The surface covered by this antibody Fv combined a helical stretch, a short strand and neighboring loops, with aliphatic side chains lying among polar and basic ones. It belonged to a RelE/ParE family toxin from a type II toxin-antitoxin system of Flavobacterium.

Target sequence: MARRLIWSVESRNSRKNIFDYWNNRNKSKVYSRKQNLLFNTNLKIVVQLPELGKPTFRKDSKFIIISHFEIIYKITPDEIVVLDIWDTRQKPQDFPIK

Starting antibody: VH: QVQLQQPGTDLVKPGASVKLSCKASGYDITLPPIHWVKQRPGQGLEWIGNINPKNGKINQNEKFKNKATLTVDKSSSTAYMHLSSLTSEDSAVYYCAINLLNHSYWGQGTTLTVSS VL: DIVMTQSQKFMSTSVGDRVSVTCKASQNIGYELAWYQQKPGQSPKALIYSARYRQSGVPDRFTGSGSGTDFTLTISDVQSEDLTEYFCEQFDDPPYTFGGGTKLEIK

Here is the predicted structure of the unmutated complex.
Amino acid sequence: MARRLIWSVESRNSRKNIFDYWNNRNKSKVYSRKQNLLFNTNLKIVVQLPELGKPTFRKDSKFIIISHFEIIYKITPDEIVVLDIWDTRQKPQDFPIK
Amino acid sequence: QVQLQQPGTDLVKPGASVKLSCKASGYDITLPPIHWVKQRPGQGLEWIGNINPKNGKINQNEKFKNKATLTVDKSSSTAYMHLSSLTSEDSAVYYCAINLLNHSYWGQGTTLTVSS
Amino acid sequence: DIVMTQSQKFMSTSVGDRVSVTCKASQNIGYELAWYQQKPGQSPKALIYSARYRQSGVPDRFTGSGSGTDFTLTISDVQSEDLTEYFCEQFDDPPYTFGGGTKLEIK
Repeated sequence: MARRLIWSVESRNSRKNIFDYWNNRNKSKVYSRKQNLLFNTNLKIVVQLPELGKPTFRKDSKFIIISHFEIIYKITPDEIVVLDIWDTRQKPQDFPIK
Repeated sequence: QVQLQQPGTDLVKPGASVKLSCKASGYDITLPPIHWVKQRPGQGLEWIGNINPKNGKINQNEKFKNKATLTVDKSSSTAYMHLSSLTSEDSAVYYCAINLLNHSYWGQGTTLTVSS
Repeated sequence: DIVMTQSQKFMSTSVGDRVSVTCKASQNIGYELAWYQQKPGQSPKALIYSARYRQSGVPDRFTGSGSGTDFTLTISDVQSEDLTEYFCEQFDDPPYTFGGGTKLEIK
């Protein structure tokens, strides 16, 4: 059966901080709601096809690119665990996997 | 094994209509939009539009607004494109395509010939 | 509509060479560009997504670069099976549009 999708504490915090930034900058939640929908849609694809992600230095993790966001996730037998999200328009030099 | 299966050929007369099919397998059809693309020899590739299988929403190139109608049957995992009022300018190869995590997958294309 | 221009319709090369195919967008599209290969009688095969990342199963000799309006597909160590047609597509703003194509030919 399909793996469960789990957001780590760090990834939930990163997502909140990203949405707070864009909500404040845009003075609207429209952009963040759209991006959250894209995250959820693409993470459903990750659950079904986890090996399509780009490799990291860890064999058990991959990353994907959604718009200007990069999401790292861990693959276990029963779970896909979102480890973190980076917003390349806020901190383009903070991406640790290249 | 993500696959999009299309019939190889279809021959129709001018003025008729045709319904082209694209059967998806190896993934949940409701996840990505399904795109349709036209290719005539010497004319290059033209994006016709896409359909979101989950809610039926269509984005369509204005050029094809009155020519093509996009539908999806989720129970059979099949997308359809209906082409109406066929002329010789509709003779082309028609592809369906999807993107999964930015990876693109294409059907083999249906060669439509519109001839008297 | 965003116009995608591949200024060279034909390019001559030899097996073992390094060749670069270019694509220019009529406006800034960021990285929202893909490269495709199409052999005669076949459907397009995706090579590069997001201007710079290879799709799974694509050989390392294919690399993509560029952003904004100017994009390049580079083929190092050209093989005989690479002597076919390449085109770009933008995904920034609908209608999504394709370049006119560049055919690689034997020199």

Residues are numbered sequentially along each chain, not by an antibody convention. All structures and binding changes were predicted by a computational model, and none was measured.

The first variant made light-chain G30D and Y31I in CDR-L1 and was computed to be about neutral. Neither original residue had held a steady contact. Light-chain Asp30 formed a salt bridge with target Arg89, while Ile31 only grazed target Ser67. These and a few contacts gained elsewhere brought no net benefit, so the starting design was kept.

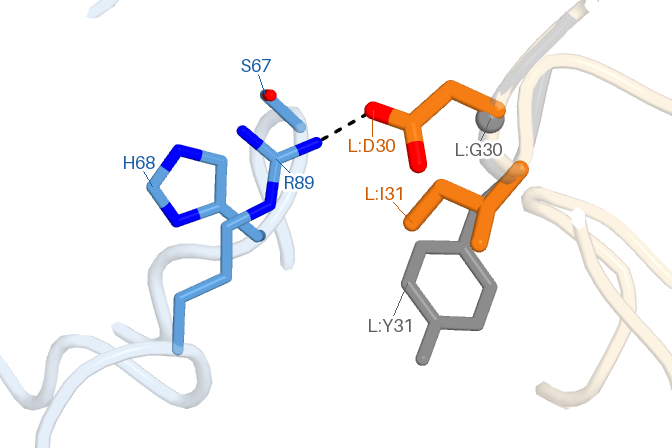
Light-chain G30D and Y31I near target Ser67, His68 and Arg89, with the old binder laid onto the new pose, old side chains in gray, new ones in orange and target residues in blue. Throughout, dashed lines are the polar contacts of just the one model drawn; the discussion ignores those that don't recur across predictions.

Pairing light-chain Y31I with F91Y in CDR-L3 left the prediction essentially unchanged. Light-chain Ile31 again brushed target Ser67, and neither ring at position 91 engaged the target. Heavy-chain Leu100 gained packing against target Leu49, but the starting design remained the best so far.

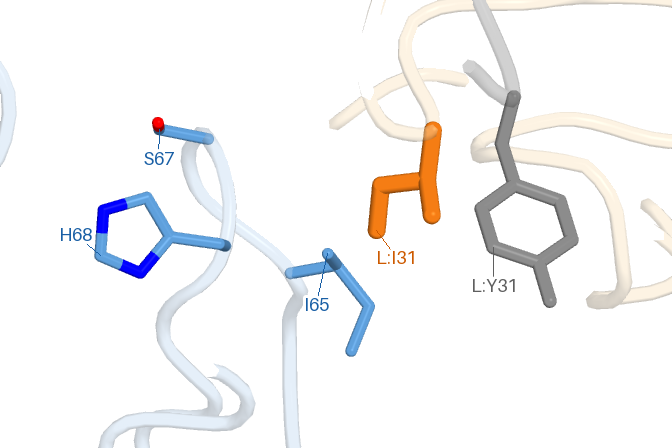
Light-chain Y31I beside target Ile65, Ser67 and His68.

Heavy-chain D28R and L100A, together with light-chain Y49R, were strongly disfavored by the calculation. In the starting heavy chain, Asp28 of CDR-H1 had made a backbone hydrogen bond to target Gln48, and Leu100 of CDR-H3 had rested on target Ile45. Light-chain Tyr49, in the framework, had just reached target Lys54. The variant could not be placed reliably on the target. Lost hydrophobic bulk or added positive charge near target lysines may have been responsible.

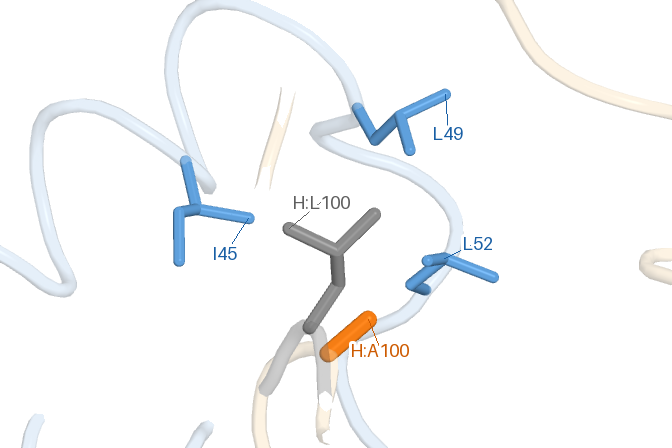
Heavy-chain L100A with target Ile45, Leu49 and Leu52.

Heavy-chain L31V in CDR-H1 and light-chain Y53Q in CDR-L2 were predicted to destabilize the complex greatly. The leucine had lain against target Ile45 and Gln48, and the tyrosine against target Lys54 and Ile65. No trustworthy binding arrangement emerged. Valine has less reach than leucine and glutamine lacks a ring, so packing may have suffered at either site.

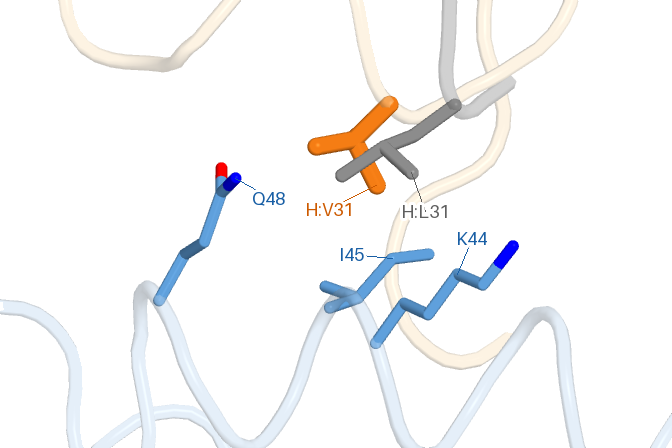
Heavy-chain L31V with target Lys44, Ile45 and Gln48.

A variant carrying heavy-chain D28T, I29F and H103Y was inferior to the starting design by the score. Thr28 kept the backbone hydrogen bond to target Gln48 and added another, while position 29 still had no steady contact. In CDR-H3, Tyr103 packed against target Leu52 and bonded to its backbone, where histidine had made only slight contact. These gains did not explain the decline.

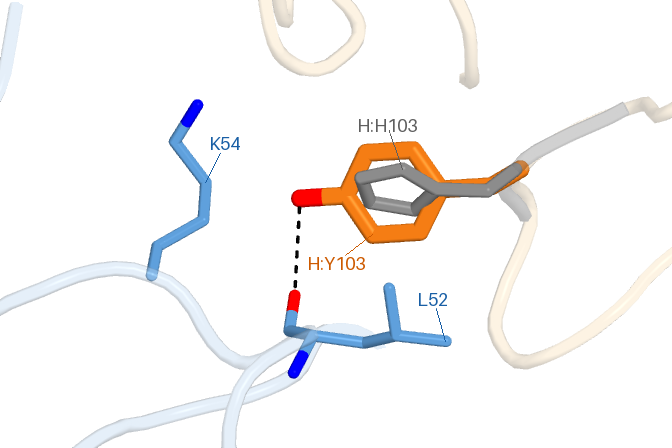
Heavy-chain H103Y beside target Leu52 and Lys54.

Heavy-chain L31H, L100I and Y105W, combined with light-chain Y49D, were expected to hurt binding severely. Both leucines had packed against target Ile45, whereas the two tyrosines had only skimmed the target. The model found no dependable pose. A polar ring and a β-branched side chain may have fitted the helix poorly, although the four substitutions could not be judged separately.

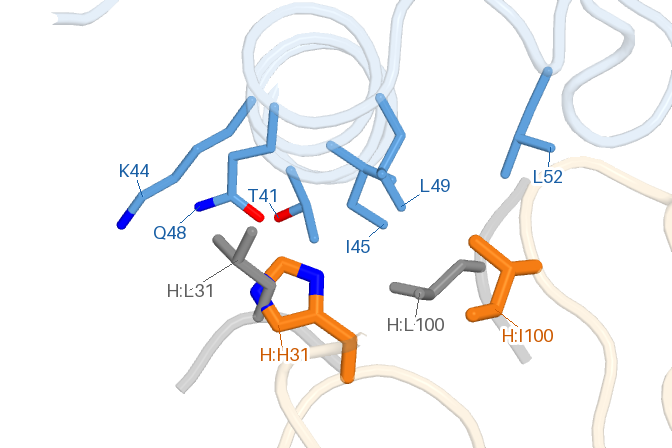
Heavy-chain L31H and L100I with target Thr41, Lys44, Ile45, Gln48, Leu49 and Leu52.

Heavy-chain H103N with light-chain Y31I and D93S was favored by the calculation. Heavy-chain Asn103 made hydrogen bonds to the backbone of target Leu52 and to target Lys54, as suits a small amide that can both donate and accept. Light-chain Ile31 lightly touched target Ser67, His68 and Thr88, and position 93 in CDR-L3 had no steady contact before or after. Heavy-chain Leu100 gained packing against target Leu49 and Leu52, and Asn102 against target Ile65, though Leu101 lost target Asn42. Because Y31I had appeared in two neutral variants, H103N was a plausible but unproven contributor. All three substitutions were carried forward.

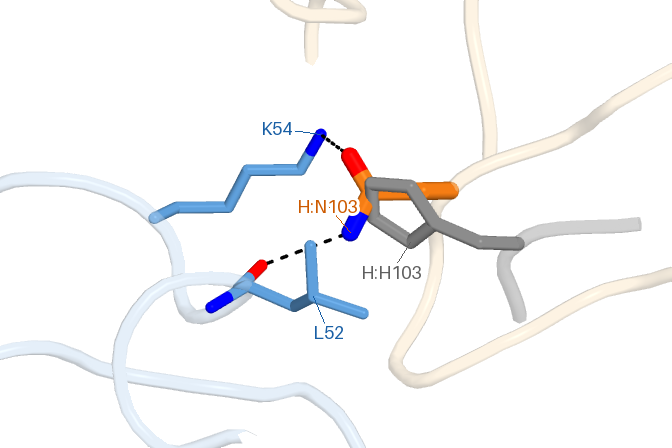
Heavy-chain H103N beside target Leu52 and Lys54.

On that background, heavy-chain P32V with light-chain G30D, Y53V and F91Y was predicted to stabilize the complex. Heavy-chain Val32 added a nonpolar contact with target Ile45, which proline had not engaged. Light-chain Asp30 lay against target His68 and hydrogen-bonded to it, a natural pairing of carboxylate and imidazole. Light-chain Val53 kept the contact with target Ile65 but gave up the one tyrosine had made with Phe63, and Tyr91 made none. Heavy-chain Leu101 regained target Asn42, while Asn103 lost its bond to target Leu52. The credit could not be divided, and all four substitutions entered the best design so far.

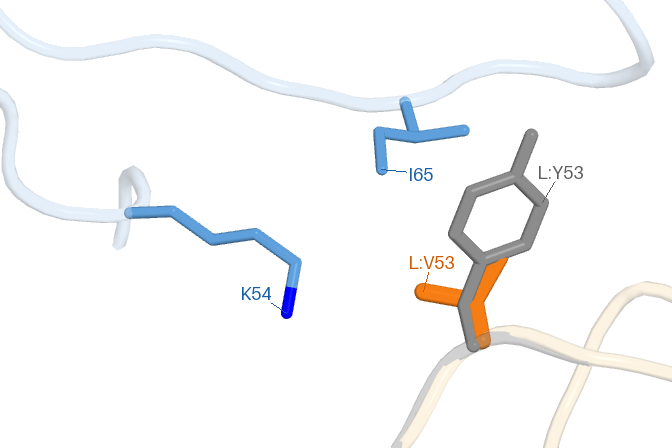
Light-chain Y53V near target Lys54 and Ile65, with the old binder laid onto the new pose.

Heavy-chain N102L and light-chain I31H were computed to be highly unfavorable against this new design. Heavy-chain Asn102 had bonded to the backbone of target Ile65, a residue that leucine scarcely reached. Light-chain Ile31 had packed against target His68, whereas histidine merely brushed target Arg89. Light-chain Asp30 also traded its bond to His68 for a salt bridge with Arg89, apparently too little to offset the losses.

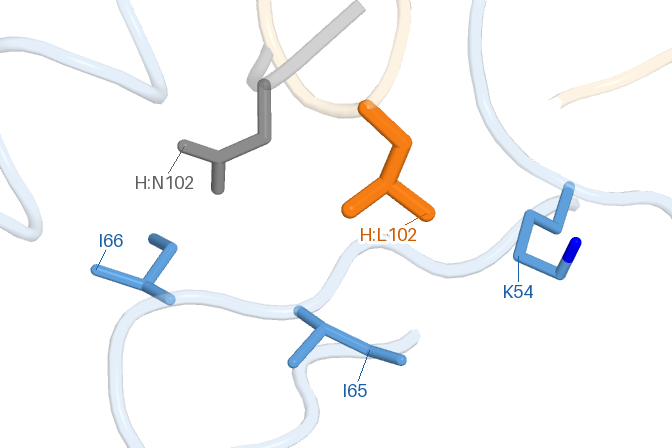
Heavy-chain N102L with target Lys54, Ile65 and Ile66.

Heavy-chain L31R, L100Y and Y105R gave a variant far inferior by the score. In the best design so far, Leu31 had covered target Ile45 and Gln48, Leu100 had packed against target Leu52, and Tyr105 had grazed that same residue. The new pose was too uncertain to interpret, but charged or bulkier groups probably suited this aliphatic patch poorly.

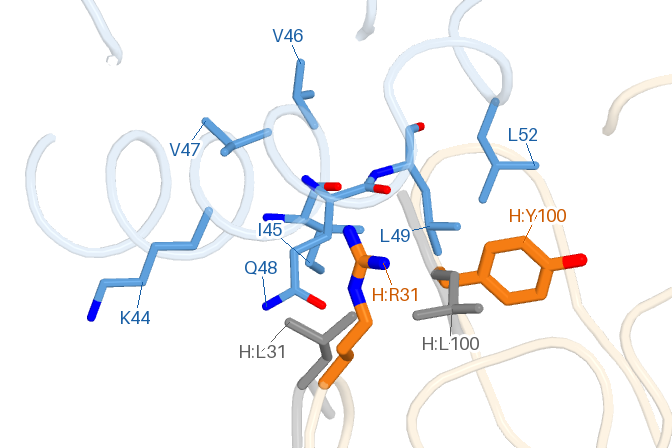
Heavy-chain L31R and L100Y laid onto the earlier design's pose, near target Lys44 through Leu49 and Leu52.

The calculation heavily disfavored heavy-chain L31D, L101F and N102R. Leu101 had been central, contacting target Asn42, Ile45, Val46, Leu52 and Ile64, while Leu31 had met the helix and Asn102 the strand backbone. No reliable complex was obtained. A rigid ring may have crowded the leucine's site, and either new charge may have been costly to bury.

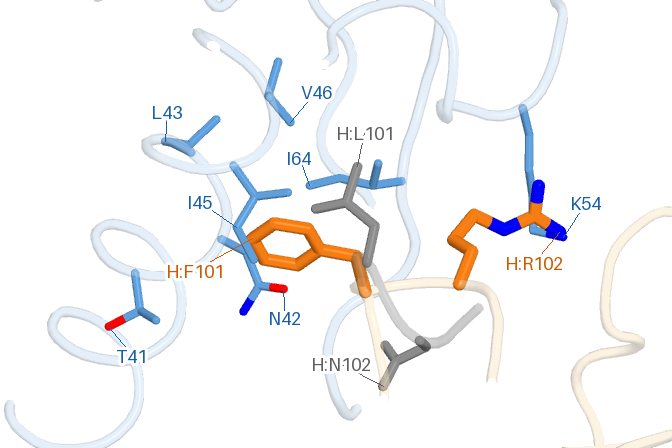
Heavy-chain L101F and N102R laid onto the earlier design's pose, among target residues including Asn42, Ile45, Val46, Lys54 and Ile64.

Heavy-chain D28T with light-chain D30Y and I31Y was expected to hurt considerably. Heavy-chain Thr28 turned a marginal contact with target Gln48 into a hydrogen bond. Both light-chain tyrosines leaned on target Arg89, and Tyr31 also packed against target His68, but the hydrogen bond from Asp30 was gone. Aromatic bulk seemed a poor replacement for that polar interaction.

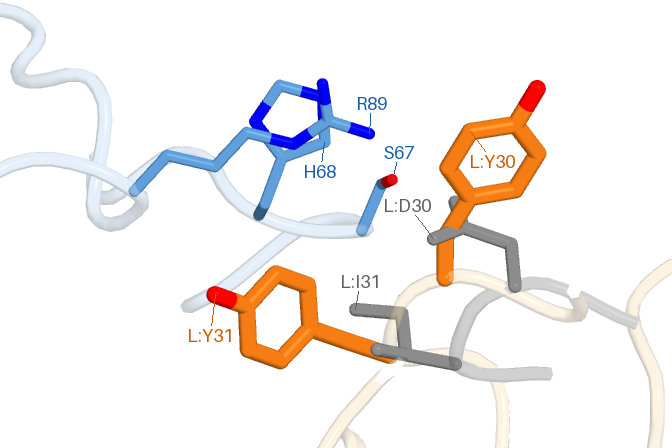
Light-chain I31Y and D30Y with target Ser67, His68 and Arg89.

Heavy-chain Y27F and light-chain I31Q were computed to be unfavorable. Either ring at heavy-chain position 27 only skimmed target Leu49. Light-chain Gln31 lost the packing that isoleucine had made against target His68, and Asp30 lost its hydrogen bond there too. This suggested that the isoleucine helped position its neighbor.

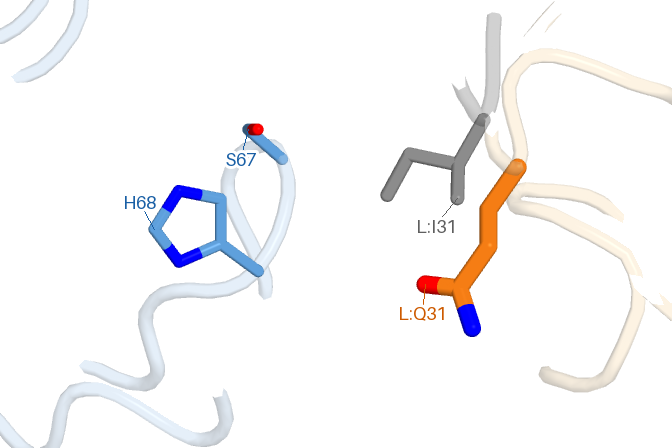
Light-chain I31Q beside target Ser67 and His68.

Heavy-chain G26Q, Y27H and D28Y, along with light-chain I31M, were predicted to destabilize the complex markedly. In CDR-H1, Gln26 stayed at the fringe of target Leu49, His27 had no steady contact, and Tyr28 packed against Leu49 where aspartate had grazed target Gln48. Light-chain Met31 did not hold target His68, and the bond from Asp30 vanished again. Hydrophobicity alone thus appeared insufficient at light-chain position 31.

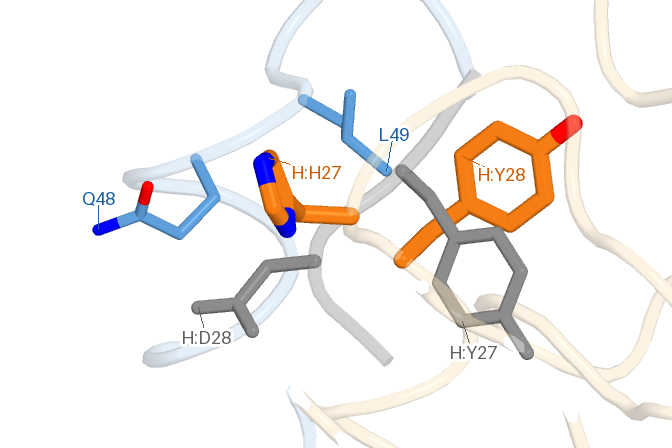
Heavy-chain D28Y and Y27H with target Gln48 and Leu49.

Heavy-chain N102M with light-chain Y49T was superior by the score, and both substitutions were kept. Heavy-chain Met102 exchanged asparagine's hydrogen bond to the strand backbone for packing against target Lys54, Ile64 and Ile65. Light-chain Thr49 gave up tyrosine's faint contacts with target Lys54 and Ile65. Flexible, unbranched methionine may have reached a surface that leucine could not, or the smaller threonine may have made room for it.

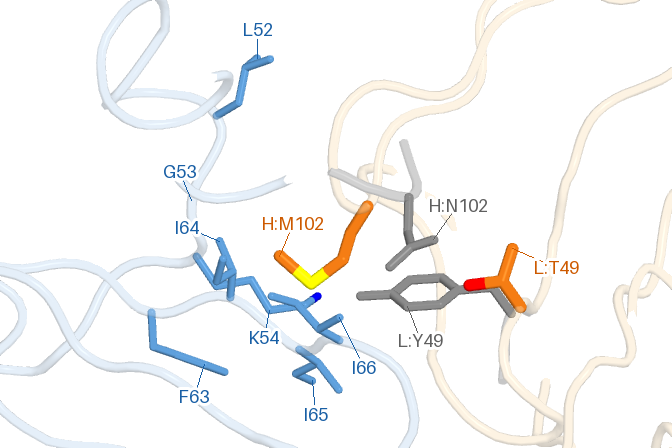
Heavy-chain N102M and light-chain Y49T with target Leu52 through Lys54 and Phe63 through Ile66.

This variant was the best overall, strongly favored over the start by the calculation and with a confidently predicted interface. It carried heavy-chain P32V, N102M and H103N, and light-chain G30D, Y31I, Y49T, Y53V, F91Y and D93S.

Final antibody: VH: QVQLQQPGTDLVKPGASVKLSCKASGYDITLVPIHWVKQRPGQGLEWIGNINPKNGKINQNEKFKNKATLTVDKSSSTAYMHLSSLTSEDSAVYYCAINLLMNSYWGQGTTLTVSS VL: DIVMTQSQKFMSTSVGDRVSVTCKASQNIDIELAWYQQKPGQSPKALITSARVRQSGVPDRFTGSGSGTDFTLTISDVQSEDLTEYFCEQYDSPPYTFGGGTKLEIK

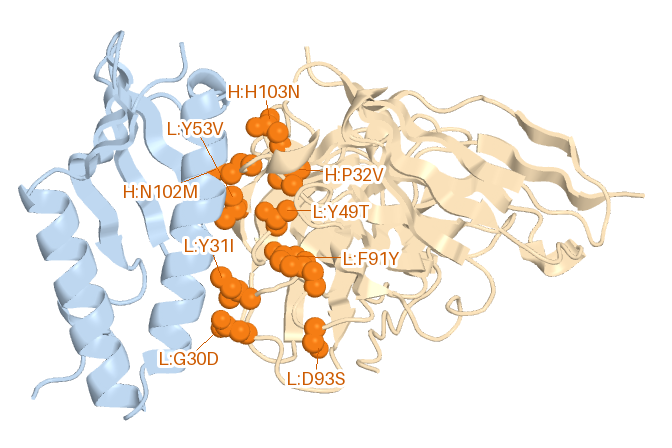
The whole final complex, with the target in pale blue, the binder in pale orange and side chains that differ from the start as orange spheres.

For this target, the predictions favored an aliphatic core: heavy-chain Leu31, Val32, Leu100 and Leu101 over the patch formed by target Ile45, Val46 and Leu52, with heavy-chain Met102 and light-chain Val53 against the strand at target Ile65. Around that core they favored designs with a small amide at heavy-chain position 103 and with light-chain Asp30 and Ile31 meeting target His68. Hydrogen bonds from heavy-chain Asp28 to target Gln48, and from light-chain Arg52 and Arg54 to target Thr88 and Lys54, completed the rim.

The predictions disfavored every variant that replaced one of the three heavy-chain leucines or broke the pairing with target His68, although substitutions always came in groups. They gave no support to adding charges or large rings to the core, or to seeking contacts with target Arg89.